The target was the pyridoxamine 5'-phosphate oxidase N-terminal domain-containing protein.

Target sequence: MAIRPDDLSEAALEFMRVRHLATLTTLRADGSPHVVPVGFTWDPASGLARVITSGSSAKARHAASGRRAVLCQVDGARWLSLEGRSRVLDDPASVADAVERYTLRYRPPRVNPERVVIAIEVDRILGNV

Starting binder: DDELLDKLISLIEKAIEAAKDGDKKETDDLLVEMIDVFDQIEDEGGEENEPQLVRLMILAQQEIAKVKIENQMEQ

Predicted starting complex, target first:
Amino acid sequence: MAIRPDDLSEAALEFMRVRHLATLTTLRADGSPHVVPVGFTWDPASGLARVITSGSSAKARHAASGRRAVLCQVDGARWLSLEGRSRVLDDPASVADAVERYTLRYRPPRVNPERVVIAIEVDRILGNV
Amino acid sequence: DDELLDKLISLIEKAIEAAKDGDKKETDDLLVEMIDVFDQIEDEGGEENEPQLVRLMILAQQEIAKVKIENQMEQ
Repeated sequence: MAIRPDDLSEAALEFMRVRHLATLTTLRADGSPHVVPVGFTWDPASGLARVITSGSSAKARHAASGRRAVLCQVDGARWLSLEGRSRVLDDPASVADAVERYTLRYRPPRVNPERVVIAIEVDRILGNV
Repeated sequence: DDELLDKLISLIEKAIEAAKDGDKKETDDLLVEMIDVFDQIEDEGGEENEPQLVRLMILAQQEIAKVKIENQMEQ
């Protein structure tokens, strides 16, 4: 049931390579969940999942606190849940790297000078693909 | 912003129709565009104040998944 990040099958890697929506769950200060649709990218080499967003967004504010976050992608009977600690990266190199990864999976995002990266250090994966 | 909201609703409708037609490339392209428009709405301060929009995005994804299953079962 639980999958380690370095033990993903090629089917799981392909599932996260194709264009698809996911949901991102972050935690408010009072512990209540906040859930929004996002795009994300998965890097098996670093074990990071990345979401690009504006620094002022609720999901970025929640992630900046370092609480756990969850990405979930569902396509019919196939699904993966990526869980880990969240943080925000705002240095230009990290943002450029995340934008490049997003472009490879999706397409170039709009120009956004306020863009930051929510990075999830994934330590637990659940799912069936 | 009514204009971005109208655009997002139109994209959702088109994505569901593309999925019903079995047009995987068009469906995937429209999903990417939905993500981009939603991100613009959030940038303009809409994310916490428009939970109906989040629900629409999730329901659209679920409807697309349902249509994919139905198409497979027809075969």

Nothing was measured in a lab: all structures and effects were predicted by computation.

## Variant 1

Asp28→Glu and Asp43→Glu lengthened two acidic side chains on helix 2 of the starting binder, which had no reliable placement on the target. So edited, it was predicted to bind about as strongly. Its placement stayed uncertain, and the start remained the incumbent.

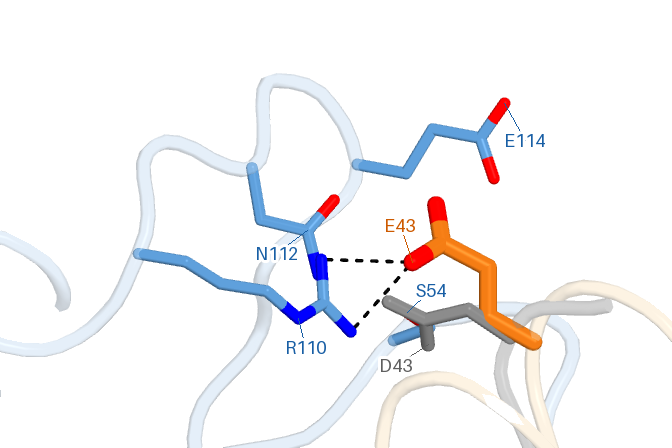
Asp43→Glu, with the old side chain gray, the new one orange, and target Ser54, Arg110, Asn112 and Glu114 blue. Here and below, any dashes link polar atoms that lie close in one sampled model; a bond that most other predictions lack is treated as absent in the text.

## Variant 2

Asp28→Glu was paired with Ala65→Asn on helix 3, neither old residue having reliable contacts. The pair made a tighter predicted binder and became the incumbent. Asn65 hydrogen-bonded to target His20 and Asp75, while Glu28 grazed target Val18 and Arg19. The new amide may have anchored the binder, though its effect was not isolated.

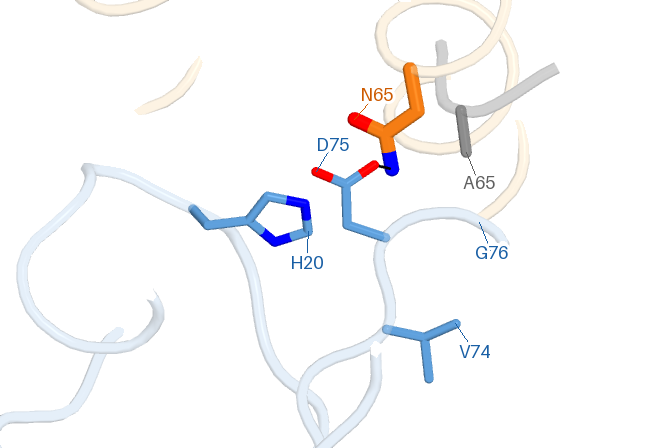
Ala65→Asn with target His20, Val74, Asp75 and Gly76.

## Variant 3

This variant combined Lys24→Arg, Glu47→Gln and Gln61→Met. Lys24 had no lasting contact, Glu47 brushed target Ala58 and Arg61, and Gln61 lay against target His20 and Leu21, hydrogen-bonding to both. The prediction was a large improvement, and all three were kept. Met61 rested on target Leu21 and Ala22, and binder Ile35 reached target Pro37, while Arg24 and Gln47 made little or no contact. A nonpolar side chain plausibly suited this hydrophobic patch, but the credit could not be apportioned.

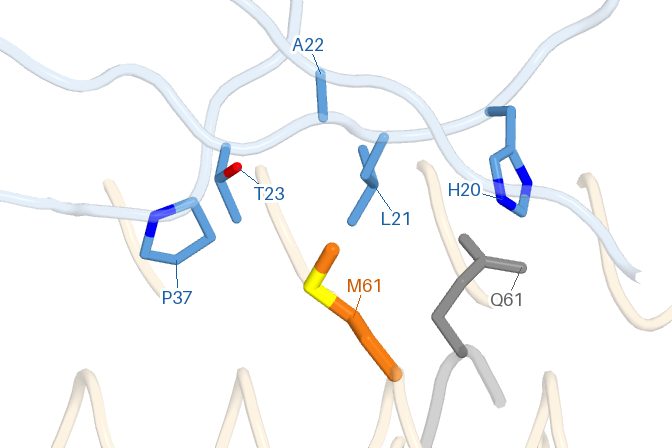
Gln61→Met with target His20, Leu21, Ala22, Thr23 and Pro37.

## Variant 4

Asp21→Glu changed a residue off the interface, and Met57→Leu one that leaned on target Pro37. On this prediction, binding would be much weaker, so the incumbent stood. Leu57 still met Pro37, but binder Phe38 left it, and binder Asp36 lost its hydrogen bond to target Tyr102. Branched leucine may have fitted less easily than flexible methionine.

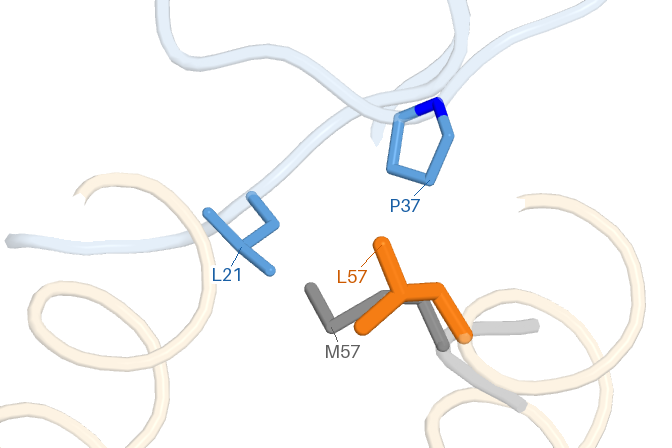
Met57→Leu with target Leu21 and Pro37.

## Variant 5

Leu31→Ile altered a contact with target His20 and Leu21, and Asn65→Thr replaced an amide now hydrogen-bonded to the backbone of target Gly76. The variant was expected to bind far less strongly and was dropped. Both positions kept their packing, but that hydrogen bond vanished, as did binder Ile35's contact with target Pro37. Threonine was perhaps too short to make the bond.

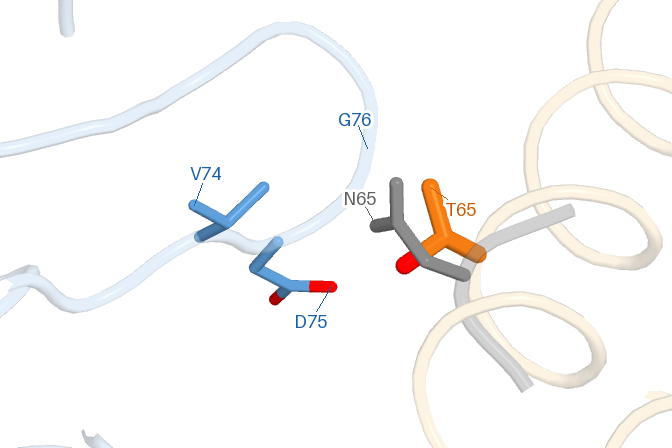
Asn65→Thr with target Val74, Asp75 and Gly76.

## Variant 6

Next came Asp39→Glu, Glu42→Asp and Ile58→Thr. Asp39 had skimmed target Arg110, Glu42 had a salt bridge to target Lys59, and Ile58 lightly touched target Thr23 and Pro37. The set gave a much looser predicted binder and was discarded. Both new acids paired with Lys59, but Thr58 made no stable contact and binder Asp36 let go of target Tyr102. Added polar contacts apparently could not offset those losses.

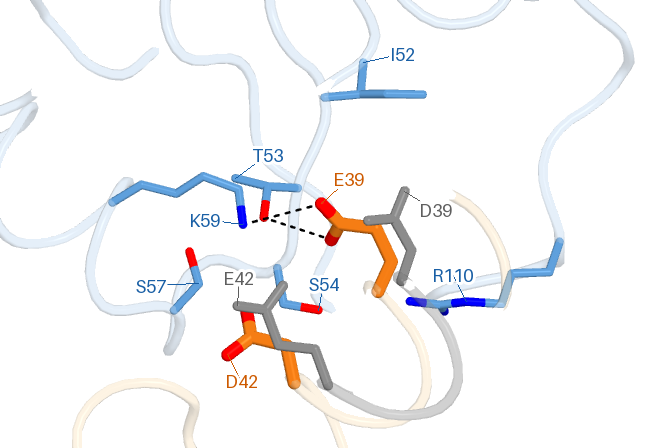
Asp39→Glu and Glu42→Asp with target Thr53, Ser54, Lys59 and Arg110.

## Variant 7

Asp36→Asn, Ile58→Phe and Met61→Asp were made together. Asp36 had engaged target Tyr102 and Arg107, Ile58 had grazed target Thr23 and Pro37, and Met61 had covered target Leu21 and Ala22. The computed verdict was a severe impairment, leaving the incumbent in place. Phe58 gained packing, including on target Val35 and Val36, but Asn36 lacked the Arg107 salt bridge and Asp61 set a charge against Leu21. Either could have been costly, as could the ring's bulk.

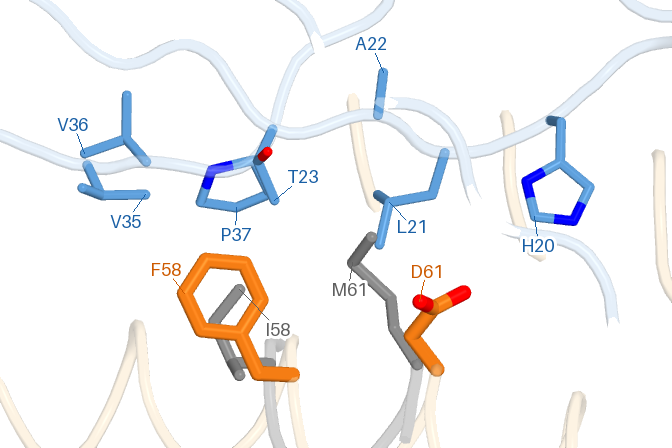
Ile58→Phe and Met61→Asp with target Leu21, Ala22, Thr23, Val35, Val36 and Pro37.

## Variant 8

Asp36→Glu and Met61→Asn revisited the acid at target Tyr102 and Arg107 and the methionine on target Leu21 and Ala22. Modelled binding became much weaker, and neither was kept. Glu36 retained both partners, whereas Asn61 held only Leu21, and binder Leu31 and Ile35 slipped off target Leu21 and Pro37 respectively. This again suggested that position 61 should be nonpolar, although both tests also changed position 36.

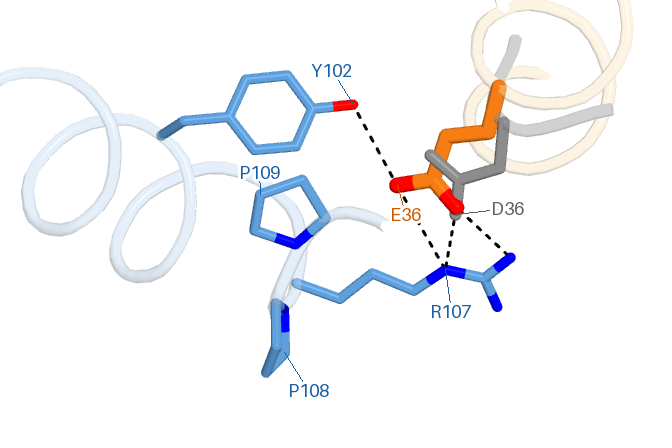
Asp36→Glu with target Tyr102, Arg107, Pro108 and Pro109.

## Variant 9

Asp39→His and Asp43→Lys replaced two acids near target Arg110. Asp39 had only brushed it, while Asp43 formed a salt bridge with it and a hydrogen bond with target Ser54. The variant was predicted to bind far less strongly and was set aside. Lys43 kept neither interaction, His39 made only glancing contacts, and binder Glu42 parted from target Lys59. This basic region probably favored acidic partners.

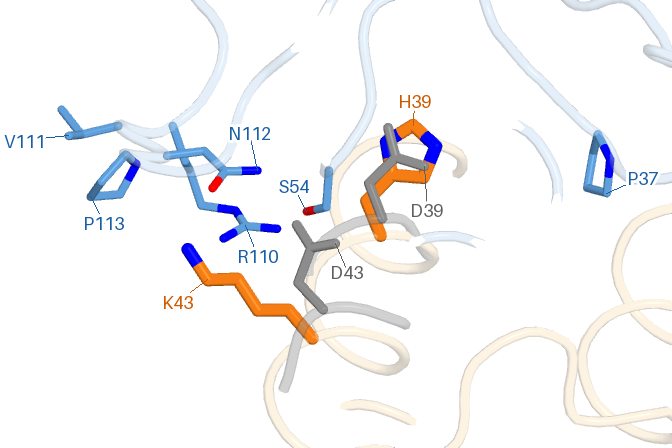
Asp43→Lys and Asp39→His with target Pro37, Ser54, Arg110, Val111 and Asn112.

## Variant 10

Val54→Ala shortened a residue in marginal contact with target Val35, Val36 and Pro37. It made a tighter predicted binder, which became the incumbent. Ala54 settled against Val36, binder Arg24 gained a salt bridge to target Asp75, and binder Glu28 hydrogen-bonded to target His20. The smaller side chain may have let the helices seat better.

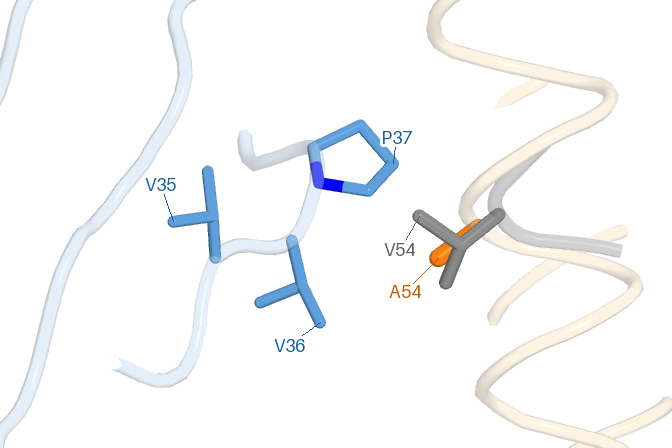
Val54→Ala with target Val35, Val36 and Pro37.

## Variant 11

Phe38→Leu, Gln40→Asp and Asn65→Leu changed residues lying against target Pro37, Arg110 and Gly76 respectively. A large impairment was predicted, and the incumbent stayed. The variant could not be placed reliably, so no contacts explained the result. Leucine's side chain could not have reproduced Asn65's hydrogen bond, which was one possible cause.

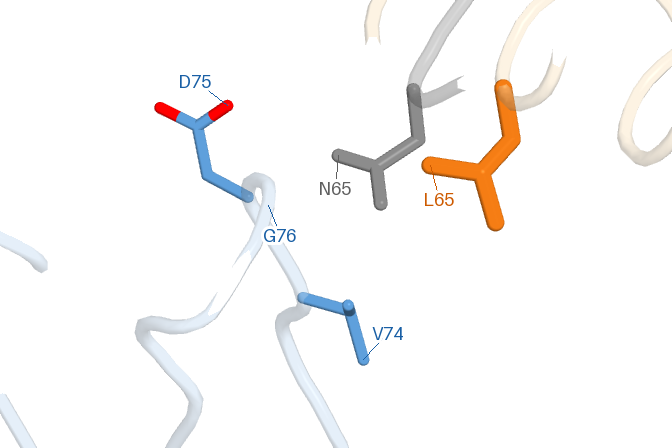
Asn65→Leu with target Val74, Asp75 and Gly76.

## Variant 12

Glu28→Trp came with Glu50→Pro. Glu28 had lain along target Arg19 and His20, hydrogen-bonding to the latter, and Glu50 had bonded to target His34 and touched target Val36. On this prediction, binding would be far weaker, so both were dropped. Trp28 kept the packing without the hydrogen bond, Pro50 lost contact, and binder Arg24 separated from target Asp75. The missing polar links probably mattered, and proline may also have disturbed helix 3.

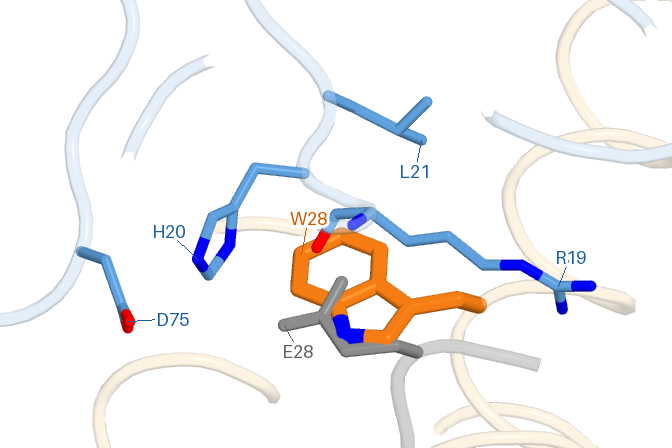
Glu28→Trp with target Arg19, His20, Leu21 and Asp75.

## Variant 13

Glu28→Val replaced the same partner of target Arg19 and His20, and Gln47→Ile a residue skirting target Ser56 to Ala58 and Arg61. The variant was expected to bind much less strongly and was not kept. Val28 reached only Arg19, and Ile47 had no persistent partner. As with tryptophan, losing the His20 hydrogen bond was a plausible cause.

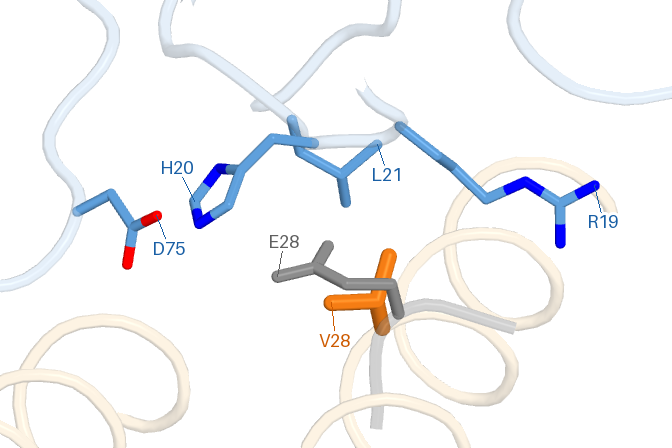
Glu28→Val with target Arg19, His20, Leu21 and Asp75.

## Variant 14

Leu31→Ile and Met57→Tyr changed residues resting on target Leu21 and Pro37 respectively. The result was a far looser modelled binder, and the incumbent held. Tyr57 spread across target Leu21, Thr23 and Pro37, and Ile31 added target His20, but binder Glu28 lost His20 and binder Arg24 lost its bridge to target Asp75. The new packing may have displaced that end of helix 2.

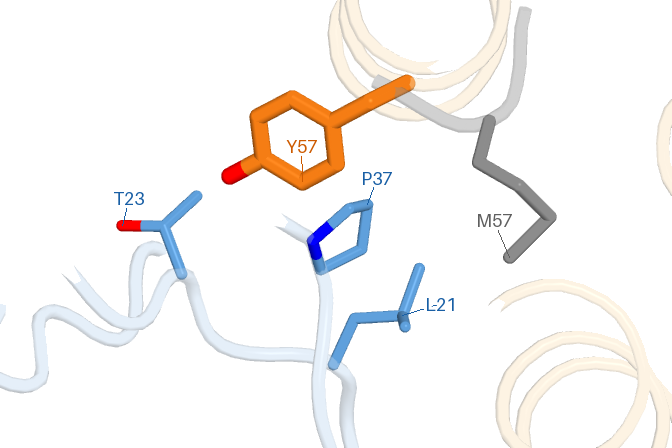
Met57→Tyr with target Leu21, Thr23 and Pro37.

## Variant 15

Gln72→Glu altered a residue near the binder's C-terminus with no consistent target contact. The prediction was a probable wash, and the incumbent was retained. Glu72 found no partner either, which likely explained the lack of effect.

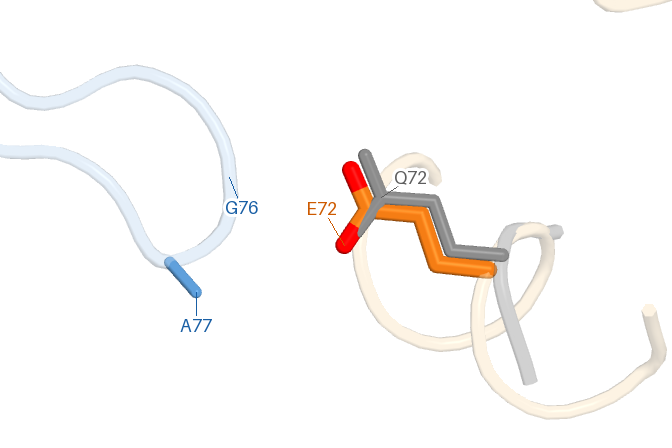
Gln72→Glu with target Gly76 and Ala77.

## Variant 16

Lys68→Tyr was combined with Gln72→Glu. Lys68 had formed a salt bridge with target Asp75, while Gln72 was unengaged. Predicted binding became stronger, and the pair entered the incumbent. Tyr68 only grazed target His20, Asp75 and Gly76, but Glu72 now lay on Gly76 and hydrogen-bonded to the backbone of target Ala77, despite Asp75's like charge nearby. Since Glu72 alone had made little difference, the gain seemed to need Tyr68, perhaps to reposition the helix end.

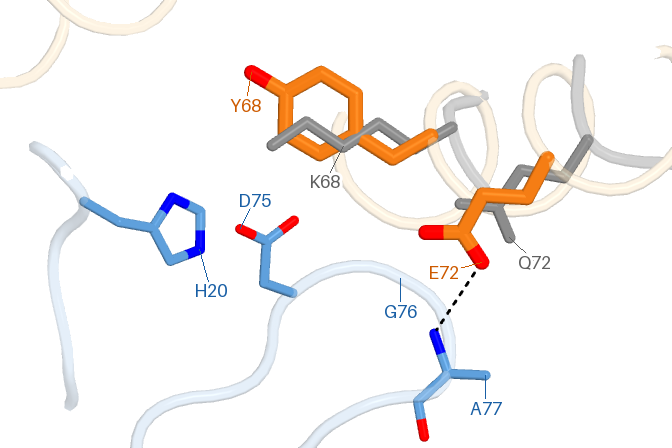
Lys68→Tyr and Gln72→Glu with target His20, Asp75, Gly76 and Ala77.

## Variant 17

Arg24→Tyr replaced a residue salt-bridged to target Asp75. With this substitution the binder was predicted to bind less strongly, so arginine stayed. Tyr24 hydrogen-bonded to Asp75, but a neutral hydroxyl was probably a poorer match for the carboxylate than a positive charge.

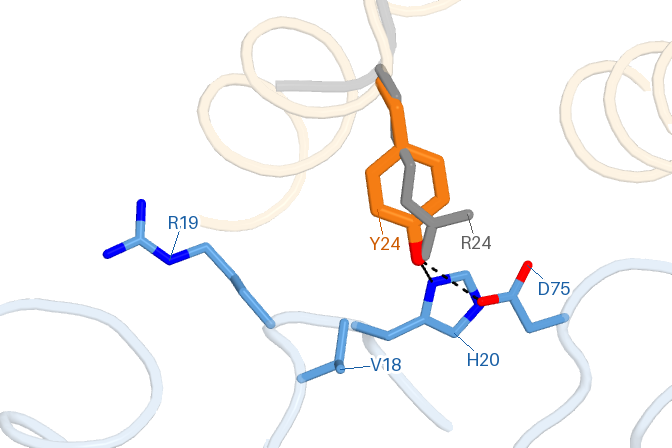
Arg24→Tyr with target Val18, Arg19, His20 and Asp75.

## Variant 18

Leu5→Met and Asp21→Glu changed helix 1 residues that had no regular target contact. The predicted binder was neither appreciably tighter nor looser, and the incumbent remained. Both new side chains also stayed off the interface, presumably why little changed.

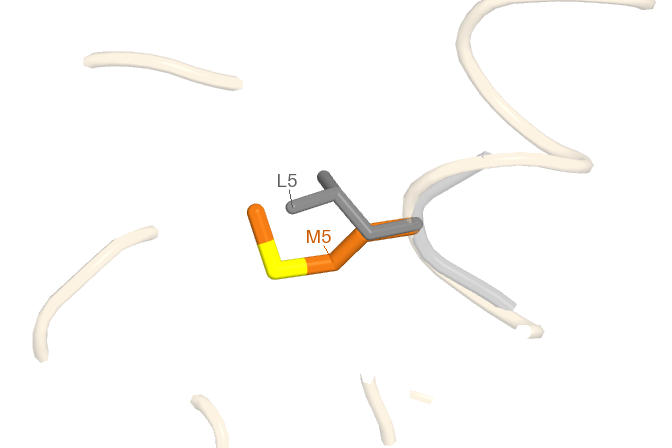
Leu5→Met, with no target residue near enough to draw.

## The final design and what the predictions favored

Variant 16 was the best overall, with a confidently modelled interface and far better predicted binding than the start. It carried Lys24→Arg, Asp28→Glu, Glu47→Gln, Val54→Ala, Gln61→Met, Ala65→Asn, Lys68→Tyr and Gln72→Glu.

Final binder: DDELLDKLISLIEKAIEAAKDGDRKETEDLLVEMIDVFDQIEDEGGQENEPQLARLMILAMQEINKVYIENEMEQ

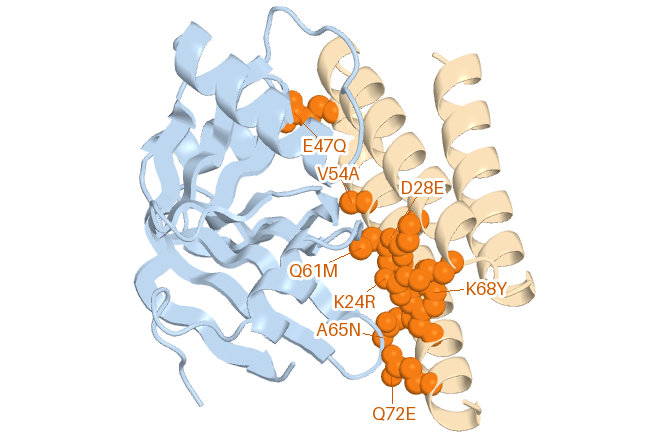
The final complex, with the target pale blue, the binder pale orange, and side chains that differ from the start as orange spheres.

The predictions favored a hydrophobic center, with binder Leu31, Ile35, Phe38, Met57, Ile58 and Met61 over target Leu21, Val36 and Pro37, and a small alanine at binder position 54. Around it they favored complementary charges: binder Asp29 for target Arg19, Asp36 for target Arg107, Asp39 and Asp43 for target Arg110, Glu42 for target Lys59, and Arg24 for target Asp75. Hydrogen bonds completed the rim, from binder Glu28 and Glu50 to target His20 and His34, and from binder Asn65 and Glu72 to the backbone of target Gly76 and Ala77. Glu72 engaged only alongside binder Tyr68.

The predictions disfavored trading the charge at binder position 24 for tyrosine. Less certainly, because these substitutions came in groups, they argued against polar residues at 61, leucine or tyrosine at 57, isoleucine at 31, hydrophobic residues at 28, replacing the amide at 65, and removing the acids facing target Arg110.